A lysine stood out from one helix of the site, offering a binder both a positive charge to pair with and a long hydrocarbon stem to lean on. It belonged to the target, an anti-anti-sigma regulatory factor from Rhizomicrobium, and facing it was a 92-residue minibinder. All structures and binding outcomes here were computed, not measured.

Target sequence: MDEQVTLPPVADLTEAGPLKDRFLQAISSGTSLTVDASAVQRVSSPCLQVLVAGKQSFAKAGGASLTITDPSEAFRETASVLGLLDALELGK

Starting binder: QRTRAEADELFDEALIEFARDHKRDVRASFERNMRRRRRDDPDYTRSARREFRRAIREFDRSLEVATSAEEYMPALFRLSDAILAIVFRAFA

Structure prediction before any mutation:
Amino acid sequence: MDEQVTLPPVADLTEAGPLKDRFLQAISSGTSLTVDASAVQRVSSPCLQVLVAGKQSFAKAGGASLTITDPSEAFRETASVLGLLDALELGK
Amino acid sequence: QRTRAEADELFDEALIEFARDHKRDVRASFERNMRRRRRDDPDYTRSARREFRRAIREFDRSLEVATSAEEYMPALFRLSDAILAIVFRAFA
């Protein structure tokens, strides 16, 4: 069973560190993660950058994946403006 | 299965690789946003493109002088903040 992380409605700088720590734990154990972005009303660039680096880190490690699910409109718009849709695999 | 240090190294490698390639997607997204948001104000568009080119140059310099992966995150934050300021000023 994949484990899940839920992003809060305001995902700002204070979330970036704990999010990275969670990703490193999962990479270490070979555990796939799903990140639920459906509640996000505002997301900061630190959180988005950690998500990007996380997705690529899981891909480099192999055997486990990091998947972002149900991105809110606000999440997608910020990612789009910052040119991160492809890196987050949320294209279009 | 990996140690925490190995997972952290994968994360750092992913971050560096992403930062080096990120400009292409940022440029494409920026031009898409200029077309979508403010097509009827050439002075705004010209100013926005100048500011964008400046932000990209500053990002490149930050990566050039960076001595560790830890310095890549602040550079990405500054680029992202500049882009958001340019793009969302069009709604003011």

That lysine, target Lys60, paired with Glu13 and Glu17 on the binder's first helix. On the same helix, Phe11 lay against target Lys20, Leu24, Val50, Ala53 and Gly54, while the binder's third helix covered target Gln49, Val81 and Leu82. Each design was built on the running best, initially this starting binder, and compared with it.

The A7L/M73V/S80M change seemed to hurt predicted binding and was dropped. Binder Met80 spread across target Ser45, Gln49, Leu82 and Leu84 but gave up the serine's hydrogen bond to Gln49, which the shorter Val73 hardly reached. Binder Leu7 added contact with target Ser28, while binder Arg2 lost its hydrogen bonds to the target backbone. The added packing may not have repaid those losses.

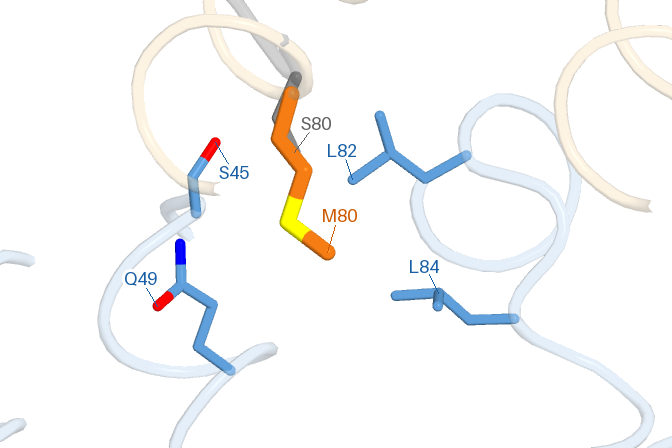
S80M beside target Ser45, Gln49, Leu82 and Leu84, with the old side chain gray, the new one orange and target residues blue. Only one of the repeated predictions is pictured each time, with dashes for its possible hydrogen bonds; only those that persist from model to model count as bonds in the text.

Predicted affinity for the A14N/M73V/S80M variant went down, so the starting binder stayed. Binder Asn14 kept the alanine's contacts with target Gln56 and Lys60 and added hydrogen bonds to Ser57 and Lys60. The other substitutions again cost a hydrogen bond and the Met73 packing at target Gln49, so the blame could not be assigned to one position.

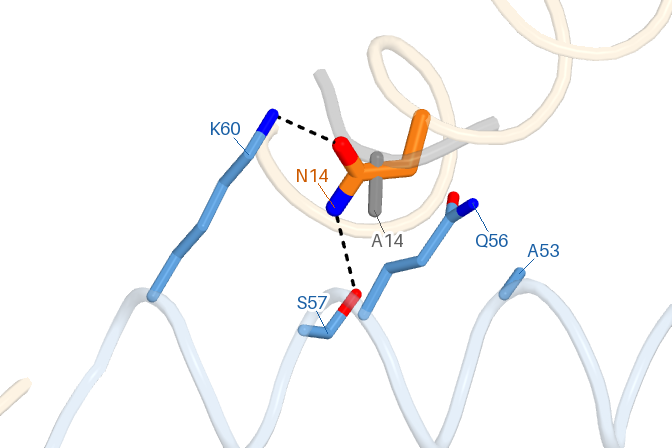
A14N with target Ala53, Gln56, Ser57 and Lys60.

Once A14N/F18L was in the sequence, modelled affinity was far lower, and the pair was discarded. Binder Asn14 made the same hydrogen bonds as before. Binder Phe18 had touched target Val52, Leu84 and Ala87, whereas leucine reached Gln49 and Val52. On the third helix, Met73 and Ile83 lost their packing against target Gln49 and Leu82 respectively, suggesting that the disturbance spread across the interface.

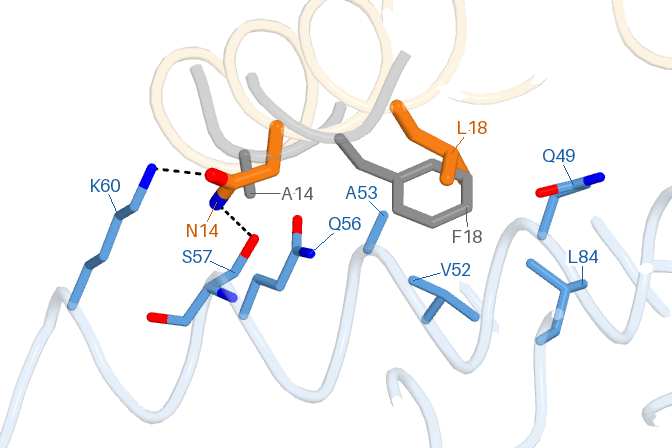
A14N/F18L among target Gln49, Val52, Gln56, Ser57, Lys60 and Leu84.

R2S/S29T/R37H left the design a weaker predicted binder and was not kept. Binder Arg2 had hydrogen-bonded to the backbone of target Ser28 and Ala61, which serine only grazed. Binder Thr29 rested on target Val81 and Gly83 without the serine's bonds to the target backbone, and His37 lost the arginine's salt bridge to target Glu77. Any of these polar losses could have contributed.

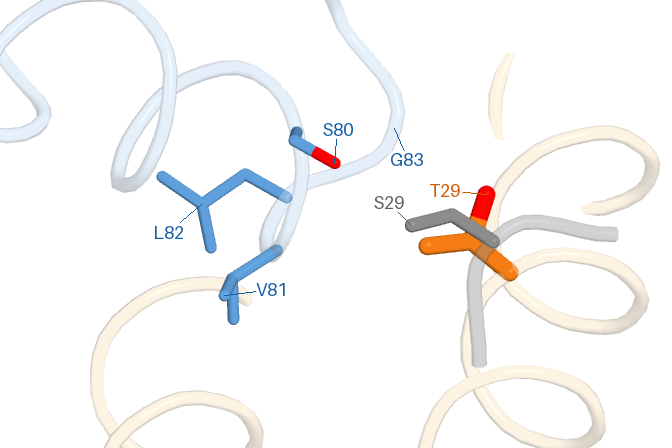
S29T near target Ser80, Val81, Leu82 and Gly83.

A quick pass on R2V/F11E/L76Y predicted much weaker binding, and the running best stood. The variant could not be placed reliably on the target, so its contacts were unknown. A carboxylate seemed a poor replacement for binder Phe11 on the largely nonpolar patch around target Leu24, Val50 and Ala53. However, the design also removed binder Arg2 and enlarged the residue facing target Gln49.

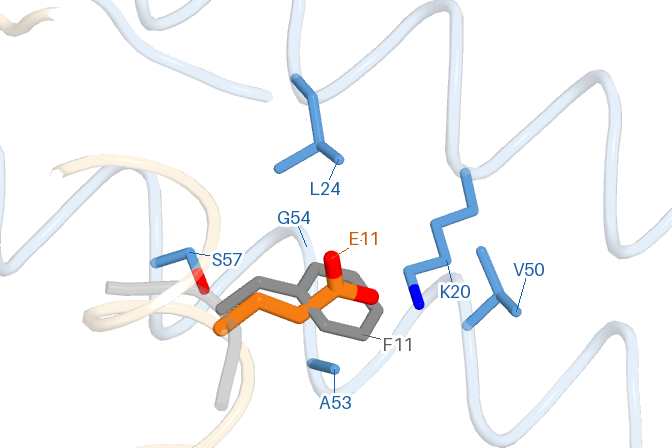
F11E with target Lys20, Leu24, Val50, Ala53, Gly54 and Ser57.

For the A14N/L76N variant, the computed strength of binding shrank sharply, and it was set aside. Binder Asn76 added hydrogen bonds to target Gln49, where leucine had simply packed, and Asn14 again bonded to target Ser57 and Lys60. Meanwhile, binder Ala7 came off target Leu24 and Arg2 lost its bonds to the target backbone. Polar groups must shed water to enter an interface, and the new bonds may not have covered that cost.

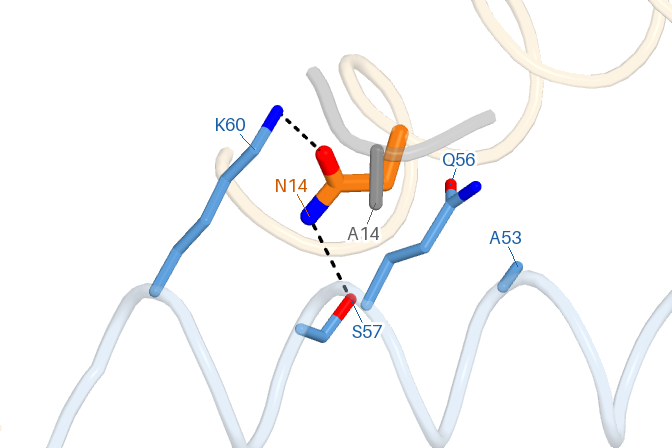
A14N facing target Ala53, Gln56, Ser57 and Lys60.

The A7L/S29A change seemed to do little to predicted binding and was not carried forward. Binder Leu7 reached target Ser28 as well as Leu24 and Ile27, while Ala29 gave up the serine's hydrogen bonds to the backbone of target Ser80 and Val81. Either those bonds were worth little or gains and losses cancelled.

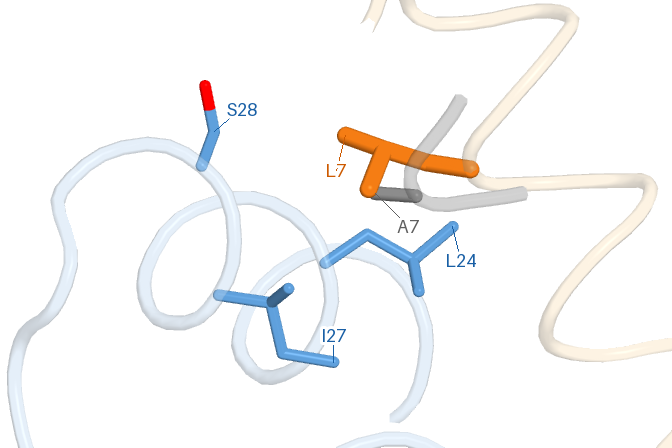
A7L beside target Leu24, Ile27 and Ser28.

Predicted affinity for the S29A/N33E/F91R variant went up, making it the running best. Binder Phe91 had made no lasting contact, but arginine there formed a salt bridge with target Glu77, replacing the one from binder Arg37. Binder Ala29 and Glu33 only skimmed the target around Val81. A better-placed charge pair was one possible explanation, although no substitution was tested alone.

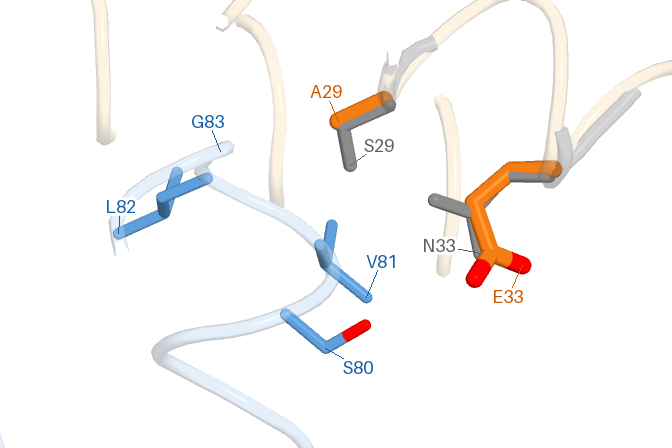
S29A/N33E near target Ser80, Val81, Leu82 and Gly83.

Once F18L/S80L was in the sequence, expected affinity was higher, and both substitutions joined the running best. Binder Leu80 traded the serine's hydrogen bonds to target Ser45 and Gln49 for packing on Ser45, and kept contact with Leu82. Binder Leu18 left target Gln56 and Leu84 for Gln49 while staying on Val52, and Ala14 settled against target Ala53. The leucines may have made a snugger nonpolar fit together. F18L had fared badly alongside A14N, so its partners and background evidently mattered.

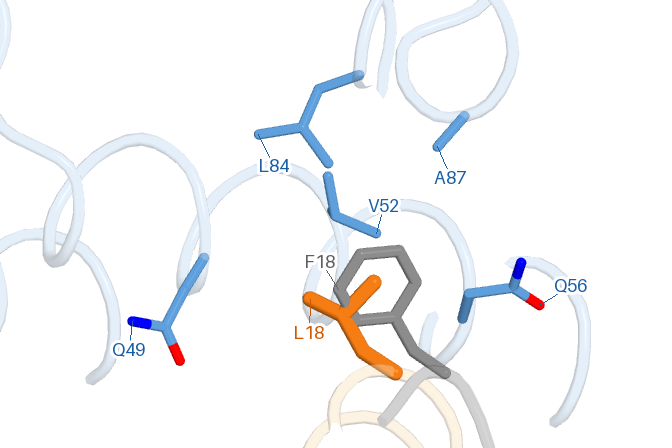
F18L among target Gln49, Val52, Gln56, Leu84 and Ala87.

V26H/F77A/L80M left the design about as good a predicted binder, and the running best was retained. Binder His26 kept the valine's contact with target Leu82 and bonded to its backbone, but binder His22 lost its own bond there. Binder Ala77 gave up the ring's contact with target Pro46, while Met80 extended to target Leu48 and Gln49. The exchanges appeared to balance.

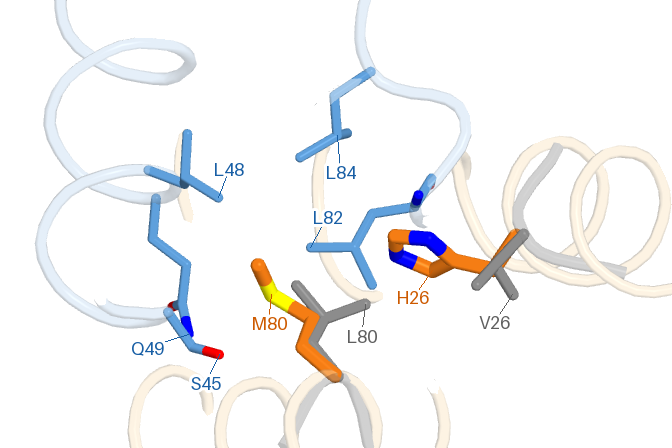
V26H/L80M with target Ser45, Leu48, Gln49, Leu82 and Leu84.

On a quick pass, A14N/V26H seemed to hurt modelled binding badly, and it was dropped. Binder His26 again bonded to the backbone of target Leu82. Binder Asn14 bonded to target Ser57 and Lys60 but lost the alanine's contact with Ala53, and the salt bridge from binder Glu13 to Lys60 disappeared. Since V26H had just been tolerated, suspicion fell on the asparagine.

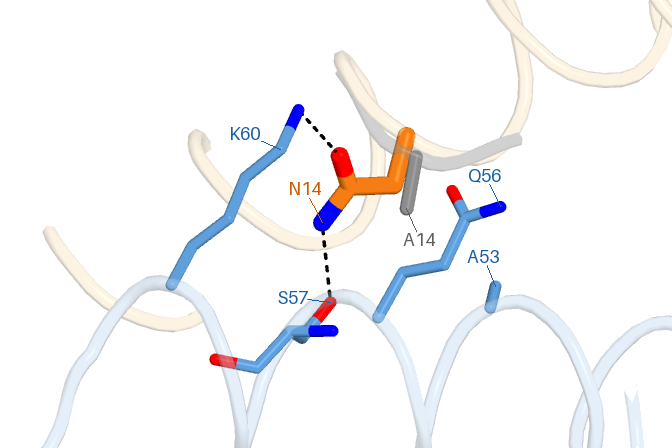
A14N alongside target Ala53, Gln56, Ser57 and Lys60.

For the M73V/L80M variant, the predicted strength of binding shrank, and neither substitution was kept. Binder Met73 had covered target Pro46 and Gln49, whereas valine only brushed Gln49. Binder Met80 touched more of the target than leucine had, but Leu18 lost its hold on target Gln49. With L80M tolerated earlier, the short, branched valine was the likelier cause, though it was never separated from Met80.

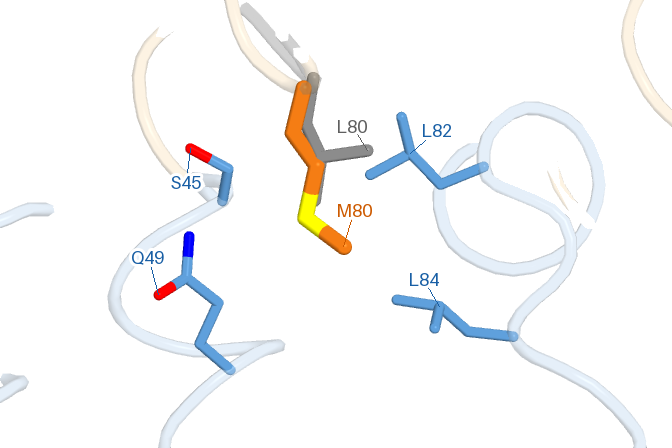
L80M against target Ser45, Gln49, Leu82 and Leu84.

The A14N/L76N change, repeated on the current running best, seemed to hurt predicted binding and was again rejected. Binder Asn14 bonded to target Ser57 and Lys60, and Asn76 to target Gln49. Yet binder Phe11 lost its backbone hydrogen bond to target Ser57, and Ala7 came away from target Leu24. Replacing the small Ala14 may have altered how the first helix sat.

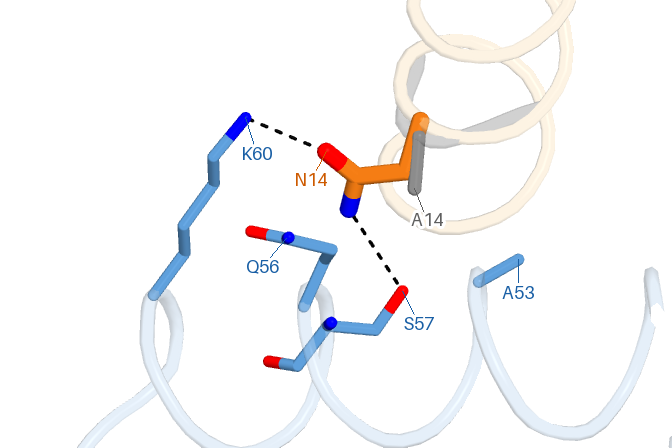
A14N next to target Ala53, Gln56, Ser57 and Lys60.

Predicted affinity for the R2L/V26H variant stayed about the same, leaving the running best in place. Binder Leu2 kept the arginine's contact with target Ala61 but not Ile27. Binder His26 once more took over the bond from His22 to the backbone of target Leu82, which suggested that a second histidine merely competed for the same partner.

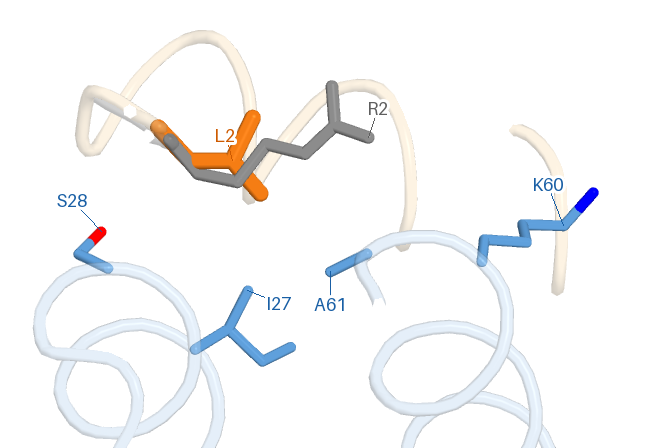
R2L near target Ile27, Ser28, Lys60 and Ala61.

Once E13P/L80T was in the sequence, computed affinity was far lower, and the design was discarded. No dependable binding arrangement emerged, so only the old contacts offered clues. Proline removed the charge that paired binder Glu13 with target Lys60 and, lacking a backbone amide hydrogen, could have disrupted the first helix. Threonine also offered less nonpolar surface to target Leu82 than binder Leu80 had.

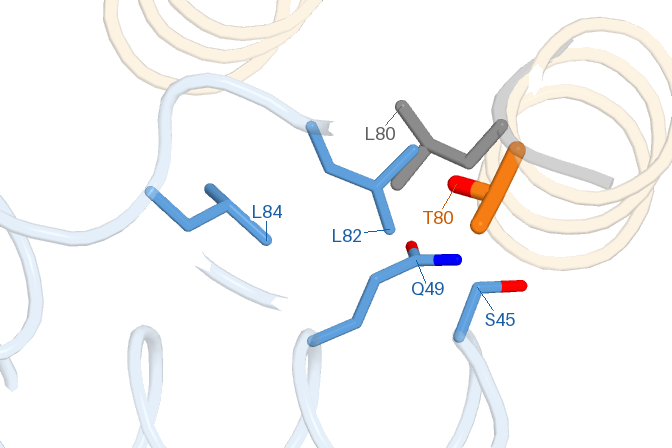
L80T, laid onto the earlier design's pose, with target Ser45, Gln49, Leu82 and Leu84.

L10F/F77E/L84I left the design a roughly equal predicted binder and was not adopted. Binder Phe10 added target Ser57 to the leucine's contacts with Lys60 and Ala61. Binder Glu77 still rested on target Pro46, and binder Ile84 on target Thr78 and Leu82. These positions seemed accommodating, since each kept its partners despite a new side chain.

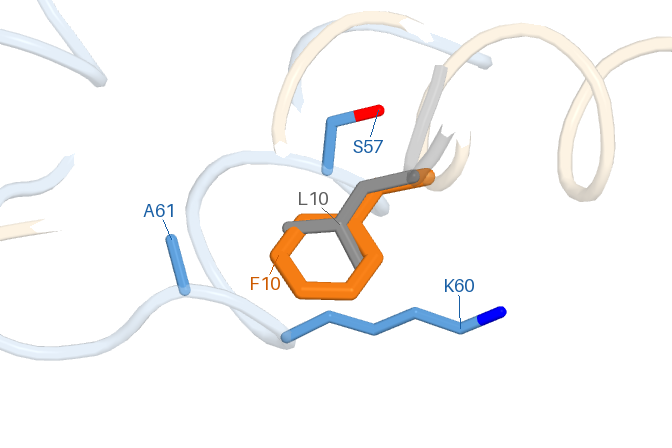
L10F beside target Ser57, Lys60 and Ala61.

A quick pass on D8K/F11R/E17A pointed to a large loss of predicted binding, so the running best stood. The complex was too uncertain to read contacts from. Binder Asp8 and Glu17 had paired with target Lys20 and Lys60 respectively, and both acids were now gone. With arginine also replacing the Phe11 ring, new positive charges would have faced target Lys20, making repulsion and lost packing both plausible.

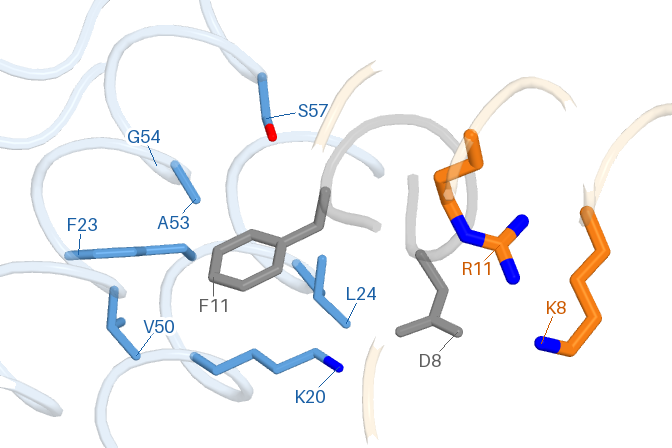
D8K/F11R, laid onto the earlier design's pose, with target Lys20, Phe23, Leu24, Val50 and Ala53.

For the E17Q/H22A variant, the modelled strength of binding shrank, and the pair was dropped. Neutral Gln17 on the binder lost the salt bridge to target Lys60. Binder Ala22 lost the histidine's hydrogen bond to the backbone of target Leu82 and its packing on Gly83 and Leu84. Neither replacement held a lasting contact, so either loss could have been responsible.

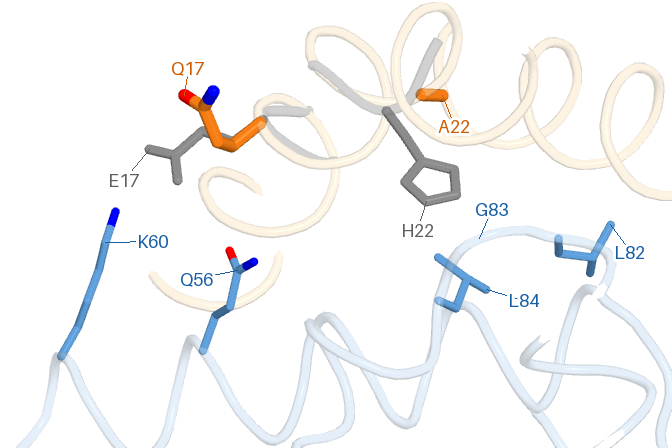
E17Q/H22A with target Gln56, Lys60, Leu82, Gly83 and Leu84.

The best design overall carried F18L/S29A/N33E/S80L/F91R. It was predicted to bind far better than the starting binder, and its interface was modelled with confidence.

Final binder: QRTRAEADELFDEALIELARDHKRDVRAAFEREMRRRRRDDPDYTRSARREFRRAIREFDRSLEVATSAEEYMPALFRLLDAILAIVFRARA

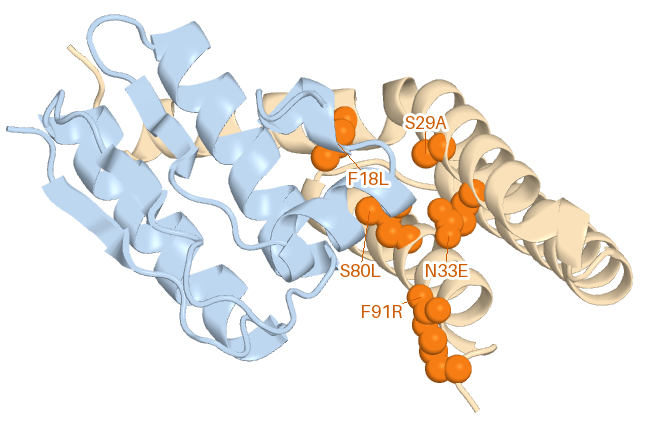
The whole final complex, with the target pale blue, the binder pale orange and the side chains that differ from the start as orange spheres.

The predictions favored a binder with a nonpolar center flanked by complementary charges. On the first helix, that meant a large hydrophobic residue, Phe11, over target Leu24, Val50, Ala53 and Gly54, and a small Ala14 against target Ala53 and Gln56. Around them, binder Arg4 paired with target Asp21, Asp8 with target Lys20, and Glu13 and Glu17 with target Lys60, while His22 bonded to the backbone of target Leu82.

Around target Gln49 and Leu82, the predictions favored nonpolar side chains with enough reach: binder Met73 and Leu76, plus Leu18 and Leu80 introduced together. S29A/N33E/F91R helped as a set, although the Arg91 salt bridge was not among the final contacts. Binder positions 2, 10, 26, 77 and 84 tolerated some substitutions without predicted gain.

The disfavored designs, always carrying several substitutions, included those with a charge at binder position 11, asparagine at 14 or 76, proline within the first helix, valine at 73 alongside methionine at 80, or the joint loss of Glu17 and His22. Extra hydrogen bonds were no guarantee of better predicted binding, and preserving the nonpolar fit and its surrounding salt bridges was the safer course.